# Minibinder mutations against a Clostridium PPC domain-containing protein

The target is a PPC domain-containing protein from Clostridium.

Target sequence: MKFRKINSDYVIKMDKGDDLVKEITKLCESENIRGGYFTGIGAISSVKLGWFNPKEKVYETKDIEEYLEITSLVGNVGRLSNGDVLVHNHITLSDRNFNIVGGHLFEGKISLAAEIFLRDLGEELEKSQDPEFHLNFLKL

Starting binder sequence: MKTIEEVRAFFKKKSLSVRDIIVAKSGDYYFPAFFYPGNIYNFAELDPADGNAFKTKEEAEALAEELKRLLQ

A model of the two together, with the target as the first chain:
């Protein structure tokens, strides 16, 4: 991964083999980003998606192993009470037949490149567990 | 899963708690899982031996609740 900081914005290029969520996490750690949001496009070769069933309180996961276009990546970053970075992002992906699939992104390996813009808000965004679902969300 | 002591040691090392335990589903199988920042993992990833994937949600929930009790 390579990046440039322009004022409060980070322009990021991820390389083949980079783990998308891990690289954003590492950037937030090394640059001391405590709250922000990001969007991006690119190409991915393997992905772990999630969908939370709020009635059953079960997280459904799906692994996809194929070359996919990242047509939309949107997310935010914050800190858990223990100081850990938490990335929360959703992705939409296009396959070779132009079918769309997406969901919560747990893992994604870059196949070619990804181009990501992240804004550092300059303040801490706390992430904490929702009392009903026990999922971590922004605490405002 | 190897032993409860090994799982406790892992949870302590990674600053995990019982609040990070959830039931997950992949395909037709339910299993106890845990969040580790930015991801979700099957408990079987702590122990390569199989035995934590169930065809019903209720079975996975029973094991998840037992794990929560043992890890408190």
């Amino acid at each position: 991964m390579k990046f440039r900081k322009i004022n409060s914005d980070y322009v990021i290029k991820m390389d083949k083999g980079d783990d998308l969520v891990k690289e954003i996490t590492k950037l937030c750690e090394s640059e001391n980003i405590r709250g922000g949001y990001f969007t991006g496009i690119g190409a991915i070769s393997s992905v772990k998606l999630g969908w939370f069933n709020p009635k059953e309180k079960v997280y459904e996961t799906k692994d996809i192993e194929e070359y996919l276009e990242i047509t939309s990546l949107v997310g935010n970053v914050g800190r858990l009470s223990n100081g850990d970075v938490l990335v929360h992002n959703h992705i939409t992906l296009s396959d070779r037949n132009f079918n769309i699939v997406g969901g919560h992104l747990f893992e994604g390996k870059i196949s070619l490149a990804a181009e990501i813009f992240l804004r550092d808000l300059g303040e801490e965004l706390e992430k904490s567990q929702d009392p009903e679902f026990h999922l971590n969300f922004l605490k405002l | 899963m190897k032993t409860i002591e090994e799982v406790r040691a892992f949870f302590k090392k990674k600053s995990l708690s019982v609040r990070d335990i959830i039931v997950a589903k992949s395909g037709d199988y339910y299993f106890p899982a845990f969040f580790y920042p930015g991801n979700i993992y099957n408990f079987a990833e702590l122990d390569p031996a199989d035995g934590n994937a169930f065809k019903t949600k209720e079975e996975a929930e029973a094991l998840a609740e037992e794990l929560k009790r043992l890890l408190q």

All structures and effects described here are predictions, and none rests on a binding measurement.

## Variant 1: P37A

The binder loop mutation P37A is predicted to be neutral. Proline rests against the target's D84, whereas alanine only grazes target L80, V85 and L86. Binder K14, D20 and Y36 gain hydrogen bonds while N39 and I40 lose theirs to target K48, and these changes may cancel out. The starting design remains the running best.

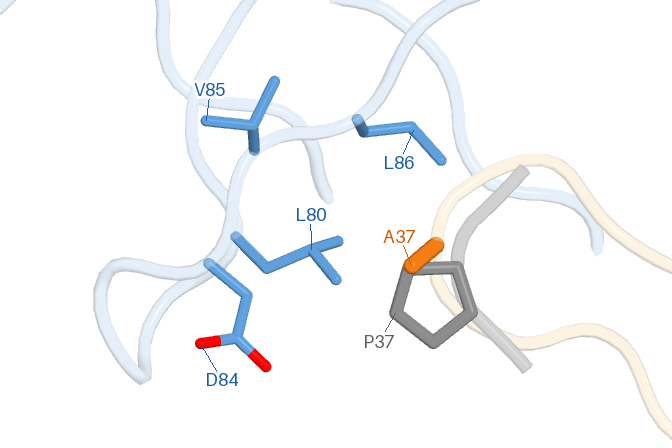
P37A near target L80, D84, V85 and L86, with the old side chain in gray, the new one in orange and target residues in blue. Only one of the repeated predictions is pictured each time, with dashes for its possible hydrogen bonds; the text counts only contacts that most of the models share.

## Variant 2: A24S, K25Y, F35Q, I40L

With A24S and K25Y in the binder's first strand, F35Q in its second and I40L in its third, predicted affinity decreases. No reliable pose emerges. In the running best, A24 brushes target V58 and Y59, K25 pairs its backbone with target Y59 and T61, and F35 and I40 both lie against target Y59 and F106. A polar glutamine may suit that aromatic surface poorly, but no single mutation can be blamed. None is kept.

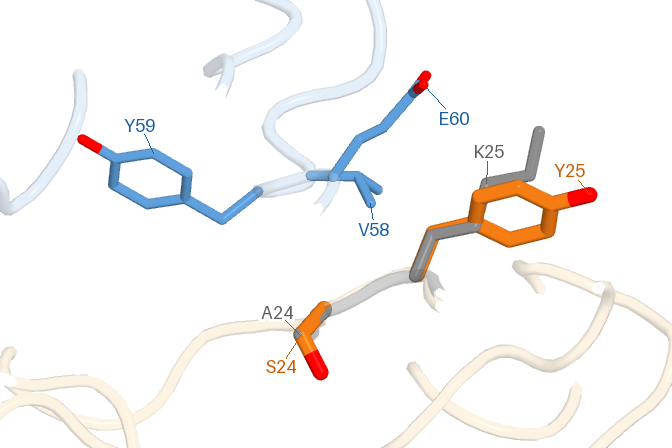
K25Y and A24S beside target V58, Y59 and E60.

## Variant 3: D20E, A24G, K25W, F35L

Combining the loop mutation D20E with the strand mutations A24G, K25W and F35L is predicted to be deleterious. Binder D20 and A24 make only glancing contacts beforehand, while K25 leans on target E60 and F35 on target Y59, F106 and L135. Changing the latter pair could disturb more of the interface, but the variant's placement is too uncertain to tell. The set is dropped.

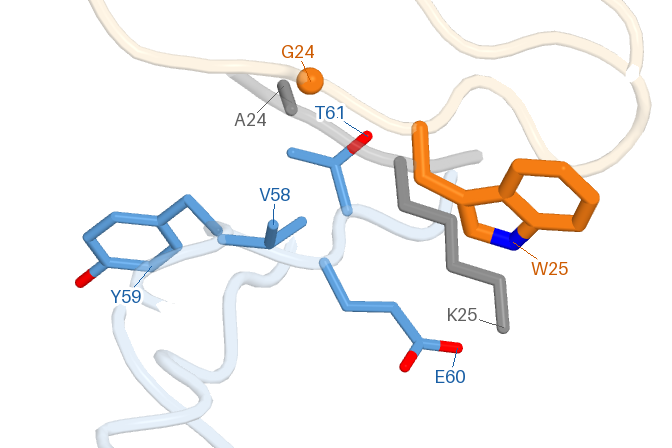
K25W and A24G near target V58, Y59, E60 and T61, with the variant overlaid on the earlier design's pose.

## Variant 4: G27D

G27D, in a binder loop, leaves predicted affinity about the same. Glycine just reaches target T61, and aspartate finds no lasting partner, so the added charge probably faces solvent. Binder N39 stops packing against target E107 at little apparent cost. G27 stays.

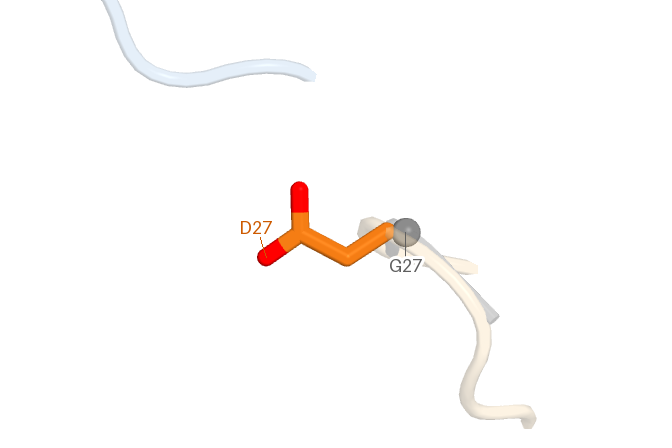
G27D, with no target residue close enough to be drawn.

## Variant 5: K57D

Reversing a charge in the binder's second helix with K57D is expected to hurt. The lysine lies against target V58, and with aspartate the complex cannot be modelled with confidence. Aspartate lacks lysine's long aliphatic stem and may also be repelled by the target's nearby E56. The lysine is retained.

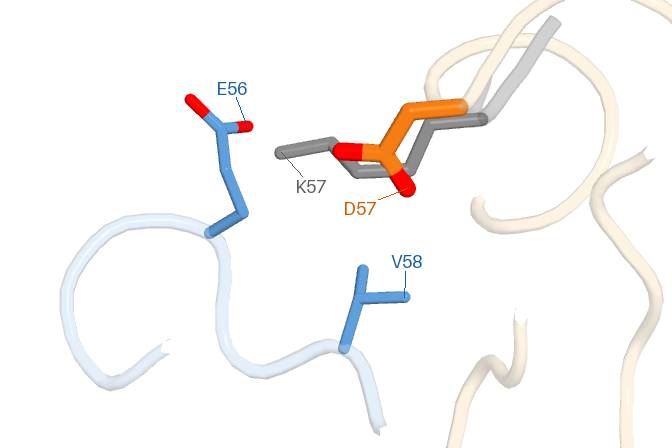
Binder mutation K57D near target E56 and V58.

## Variant 6: V23R, P37A, I40R, E61L

For V23R and I40R in the binder's strands, P37A in the loop and E61L in the second helix, the predicted effect is negative. The variant has no dependable pose. Binder V23 normally covers target V58, and I40 covers target Y59 and F106, so arginines put charge on nonpolar patches. They seem likelier causes than P37A, neutral alone, or the change at E61, which has no steady target contact, though neither arginine is tested separately. All are discarded.

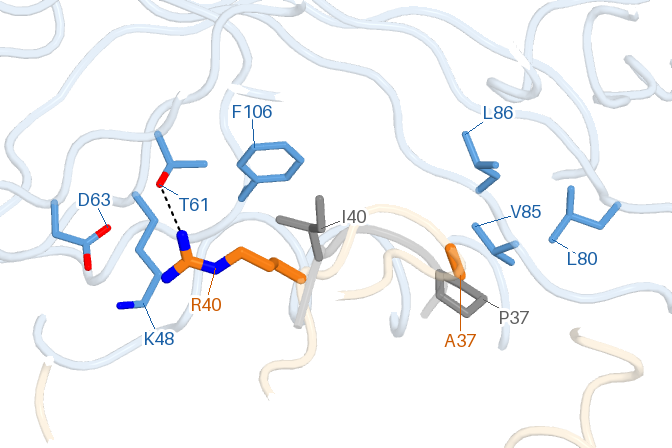
I40R and P37A with target K48, T61, D63, L80, V85, L86 and F106.

## Variant 7: G38N

The binder loop mutation G38N is predicted to stabilize the complex. Glycine only skims target V21, L86, V87 and F106. Asparagine packs against L86 and V87 and hydrogen-bonds to the V87 backbone, suggesting that it fills an underused space and satisfies a polar group there.

Elsewhere, binder K14 gains a salt bridge to target D84, Y36 settles against target L80, and D20 replaces R19 in bonding to target Q129. The hydrogen bonds from binder N39 and I40 to target K48 disappear. This variant becomes the running best.

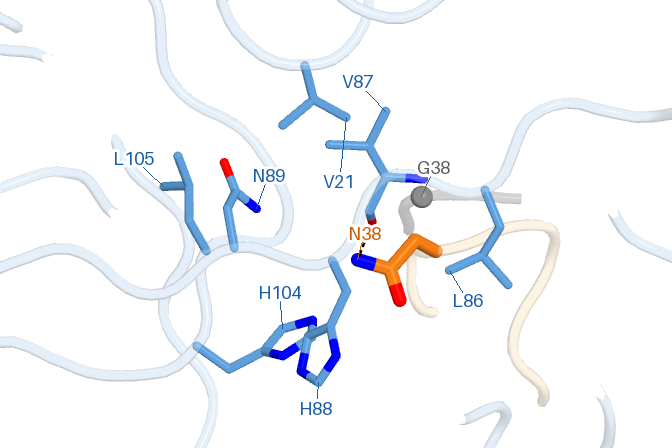
G38N among target V21, L86, V87, H88, N89, H104 and L105.

## Variant 8: P37A

Made next to the new N38, P37A is predicted to be deleterious. Proline and alanine both touch target L80, V85 and L86 only lightly, so their own contacts do not explain the result. Binder N38 gains a hydrogen bond to the target's L105 backbone, but F35 leaves target L135 and N39 leaves target E107. Removing proline's rigid ring may shift the neighboring residues. P37 stays.

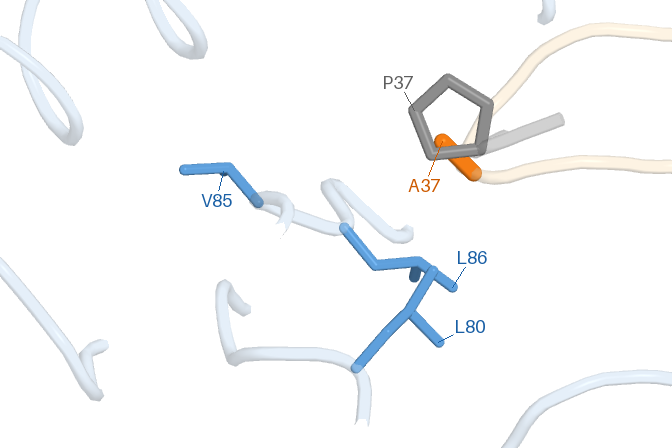
P37A beside target L80, V85 and L86.

## Variant 9: Y36R

Y36R, in the binder's second strand, is predicted to destabilize the complex greatly. Tyrosine packs against target L80 and D84 and hydrogen-bonds to target N82 and D84. With arginine, no trustworthy pose is found. A positive charge might seem a good match for D84, but a flexible side chain probably cannot replace a flat ring with a well-placed hydroxyl. The running best keeps Y36.

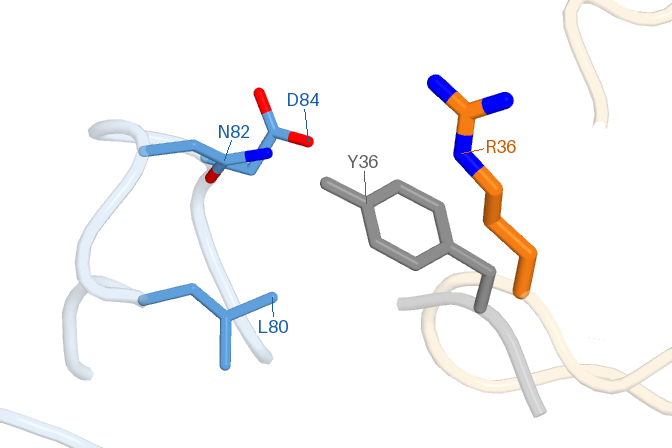
Y36R near target L80, N82 and D84.

## Variant 10: V23I, A24G, S26Q, I40F

When V23I, A24G and S26Q in the binder's first strand join I40F in its third, predicted affinity increases. I23 preserves the contact with target V58 and the backbone pairing with target Y59, while G24 gives up alanine's packing on Y59. Q26 reaches farther than serine, lying against target T61 and hydrogen-bonding to T61 and D63. F40 keeps isoleucine's contacts with target T61 and F106 and adds K48.

In the loop, binder P37 packs on target L86. N38 trades its packing on target V87 for bonds to the L105 and F106 backbone, and N39 loses target E107. The longer reach of Q26 and F40 is a plausible source of the gain, but neither is isolated. All four mutations enter the running best.

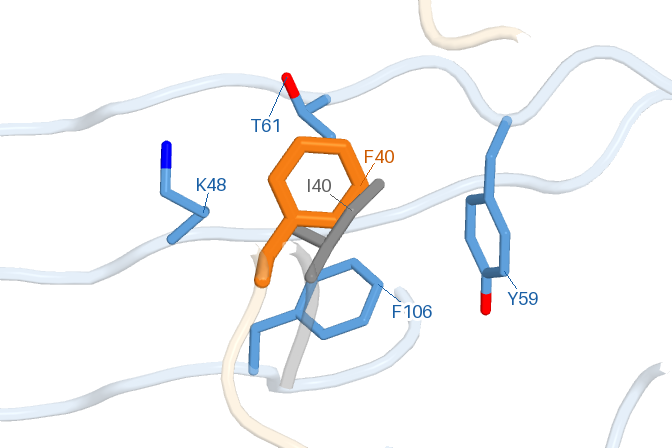
I40F with target K48, Y59, T61 and F106.

## Variant 11: I22M

I22M, in the binder's first strand, is expected to help. Both side chains lie against target Y59, so the direct contact offers little explanation. Unbranched, flexible methionine may let the interface settle differently: binder F35 moves from target L135 to H104, and N38 gains hydrogen bonds to target T25 and the V85 backbone. Binder Y36 and P37 lose packing on target D84 and L86, respectively. M22 is carried forward.

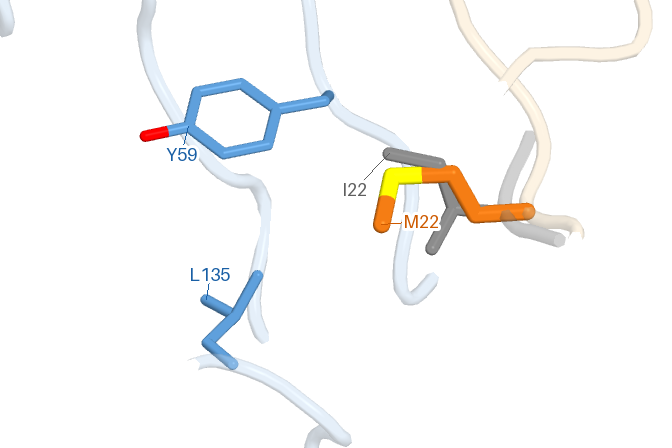
I22M near target Y59 and L135.

## Variant 12: K25R, Y36L

Pairing the binder strand mutations K25R and Y36L causes a large decrease in predicted affinity. R25 keeps the backbone pairing with target Y59 and T61 and adds a salt bridge to target E60. L36, however, holds none of tyrosine's contacts with target L80, N82 and D84, and binder K14 loses its salt bridge to D84. Y36L is the likelier cause, since leucine has neither the reach nor the hydroxyl, although the mutations are not separated. Neither is kept.

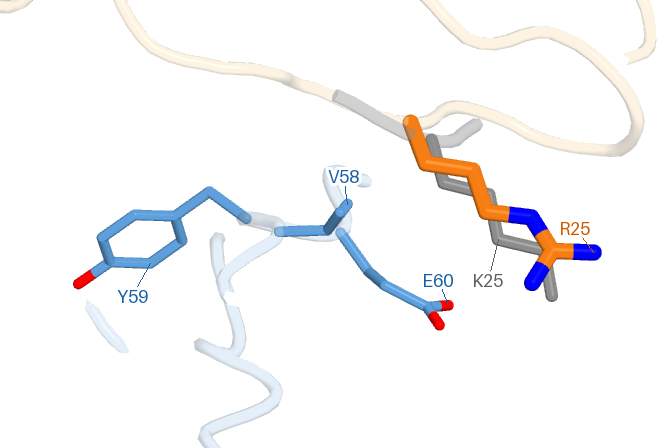
K25R beside target V58, Y59 and E60.

## Variant 13: Y36R

On the current running best, Y36R is predicted to be strongly deleterious. This time binder R36 forms a salt bridge with target D84, but tyrosine's packing on target L80 and hydrogen bond to N82 are gone. So are the bonds from binder K14 to D84 and from binder D20 to target Q129. The new ion pair appears to replace an existing one while sacrificing the ring's contacts. The variant is set aside.

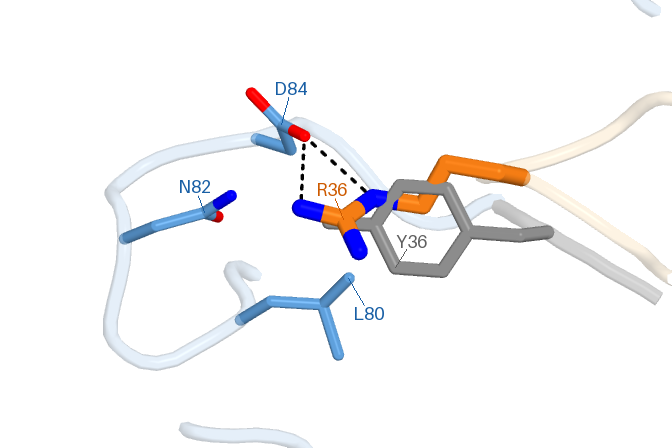
Y36R with target L80, N82 and D84.

## Variant 14: R19D

The charge reversal R19D, in a binder loop, has essentially no predicted effect. Arginine and aspartate each just brush target H134, and no other contacts change. The position seems too peripheral for its charge to matter. R19 stays.

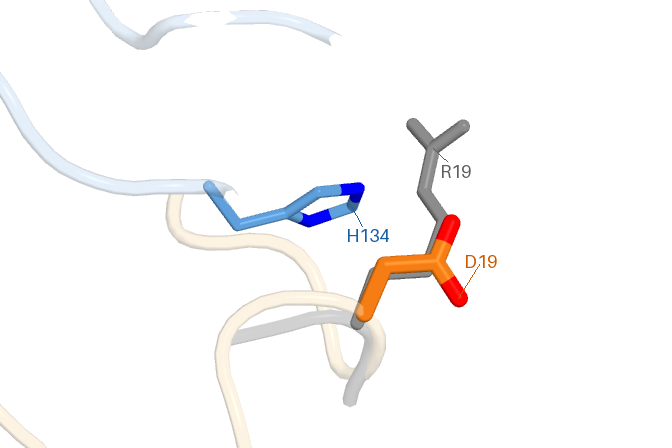
R19D near target H134.

## Variant 15: A49E

A49E is predicted to be neutral. This binder loop position makes no persistent target contact with either residue, so the glutamate is presumably solvated away from the interface. The running best is unchanged.

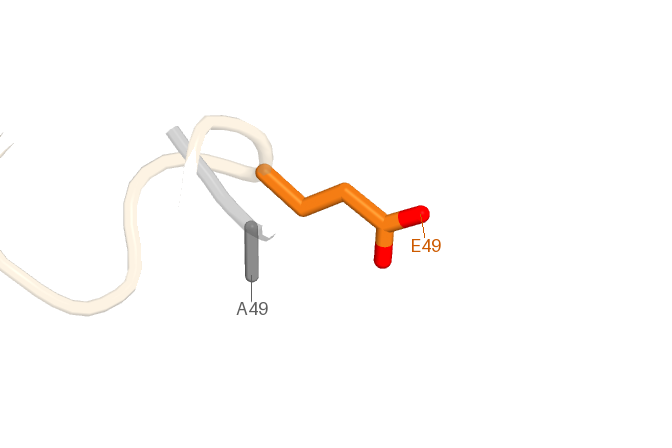
A49E, with no target residue near enough to show.

## Variant 16: Y36W

Enlarging the ring in the binder's second strand with Y36W is expected to hurt substantially. Tryptophan keeps none of tyrosine's contacts with target L80, N82 and D84, and binder K14 again loses its salt bridge to D84. A new hydrogen bond from binder N39 to target E107 does not compensate. Aromatic character alone seems insufficient, and the site probably needs tyrosine's shape and hydroxyl together. Y36 is retained.

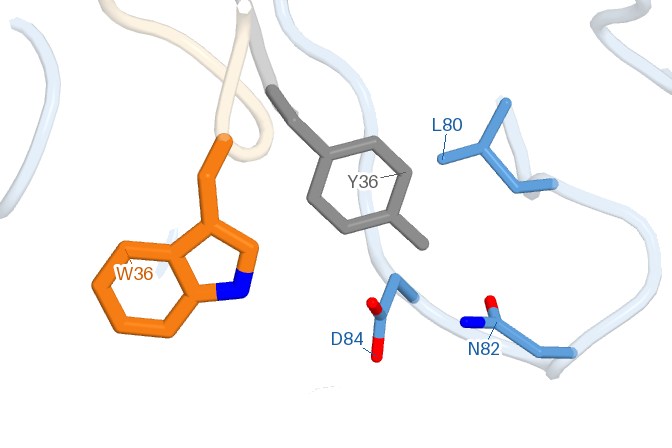
Y36W near target L80, N82 and D84.

## Variant 17: N38L

For the binder loop mutation N38L, the predicted effect is strongly negative. Leucine still packs against target V21 and V87, but it loses L86 and cannot make asparagine's hydrogen bonds to target T25 and the backbone of V85 and V87. Because the two side chains are similar in size, the result suggests that this pocket needs a polar partner despite its nonpolar lining. N38 stays.

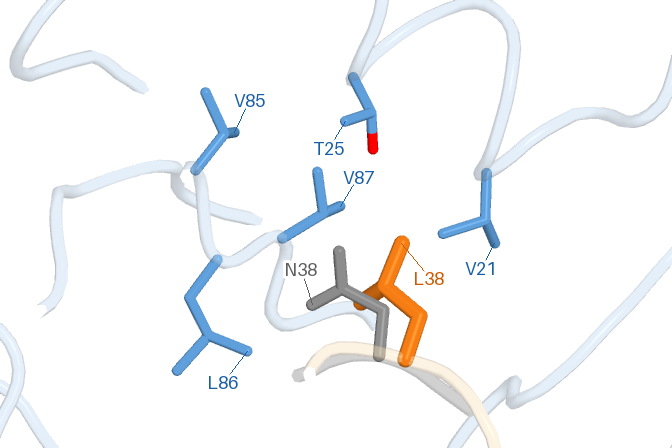
N38L among target V21, T25, V85, L86 and V87.

## Variant 18: F35I, P37A

Together, F35I in the binder's second strand and P37A in the following loop are predicted to be beneficial. I35 keeps phenylalanine's packing on target Y59 and F106 but releases H104. A37, like proline, only grazes target L80, V85 and L86. Binder N38 now hydrogen-bonds to target H104 and the L105 backbone in place of T25 and V85, and it leaves V21. Binder Y36 regains packing on target D84.

The smaller isoleucine may give N38 access to H104. Still, F35I is never tested alone, and P37A alone is predicted to be neutral or deleterious in earlier backgrounds, so the credit belongs to the pair. Both join the running best.

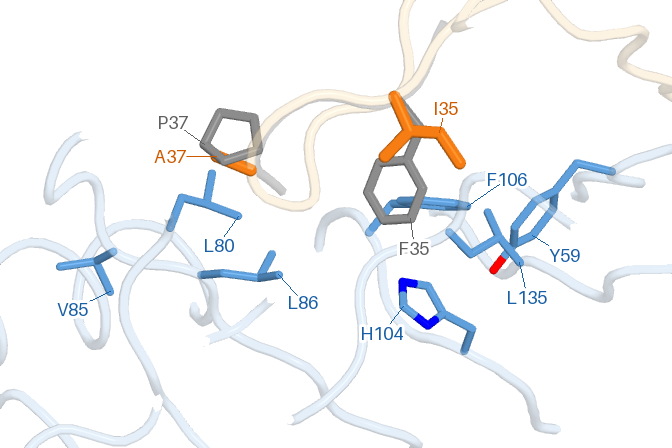
F35I and P37A with target Y59, L80, V85, L86, H104, F106 and L135.

## Variant 19: A37L

With A37L in the same binder loop, predicted affinity decreases. Leucine packs against target L80, D84 and L86, giving it more direct contact than alanine has. However, binder Y36 loses its packing on D84, and N38 loses both its packing and its hydrogen bond at target V87. The extra bulk probably displaces these more valuable neighbors. A37 is kept.

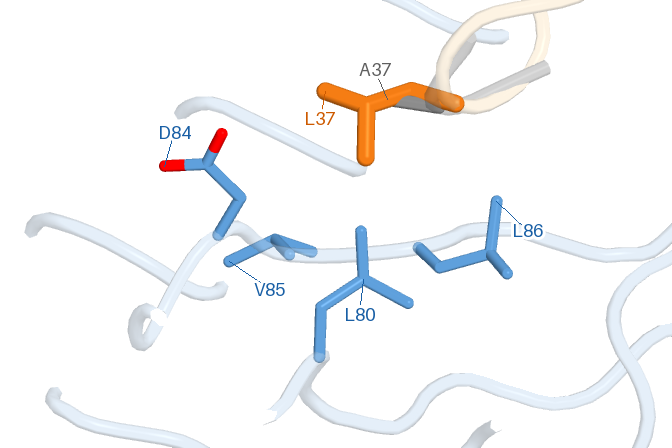
A37L against target L80, D84, V85 and L86.

## The final design

Variant 18 is the best design overall. It carries I22M, V23I, A24G, S26Q, F35I, P37A, G38N and I40F. Its interface is modelled with confidence, and its predicted affinity is far higher than that of the starting design.

Final binder sequence: MKTIEEVRAFFKKKSLSVRDIMIGKQGDYYFPAFIYANNFYNFAELDPADGNAFKTKEEAEALAEELKRLLQ

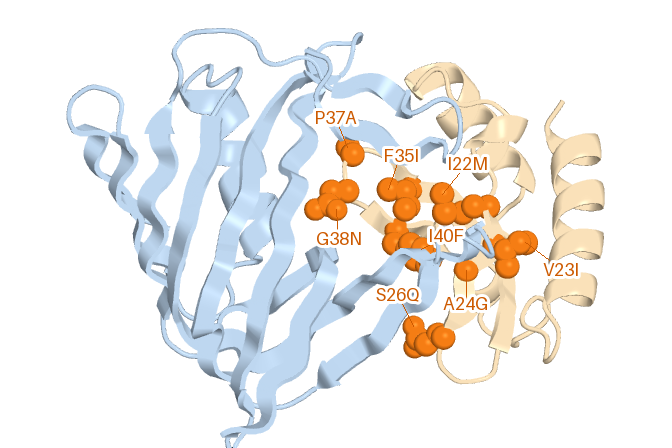
The final complex, with the target in pale blue, the binder in pale orange and the side chains that differ from the start as orange spheres.

## What this target wants from a binder

The predictions favor a binder strand that pairs with the target backbone at Y59 and T61, here through positions 23 and 25. Around it, they favor nonpolar side chains: binder M22, I35 and F40 cover target Y59, the latter two also cover F106, and binder I23 and Y30 cover target V58. Polar residues complete the rim, with binder Q26 reaching target T61 and D63, D20 reaching Q129, and K57 pairing with E56. Several of these residues arrive in groups, so their individual value is uncertain.

The clearest predicted preferences are at binder positions 36 and 38. Position 36 favors tyrosine, which packs on target L80 and hydrogen-bonds to N82 and D84, alongside the salt bridge from binder K14 to D84. Position 38 favors asparagine, whose amide can bond to the target backbone around V87 and L105. Between them, position 37 does best with a compact residue, and the choice of proline or alanine depends on the surrounding sequence.

The predictions argue against replacing binder Y36, making position 38 nonpolar, adding bulk at 37 or putting an acid at 57. More tentatively, they disfavor charged or polar residues at 23, 35 and 40. Adding negative charge at peripheral positions 19, 27 and 49 brings no predicted gain, and a new contact is not expected to help if it costs those of Y36 or N38.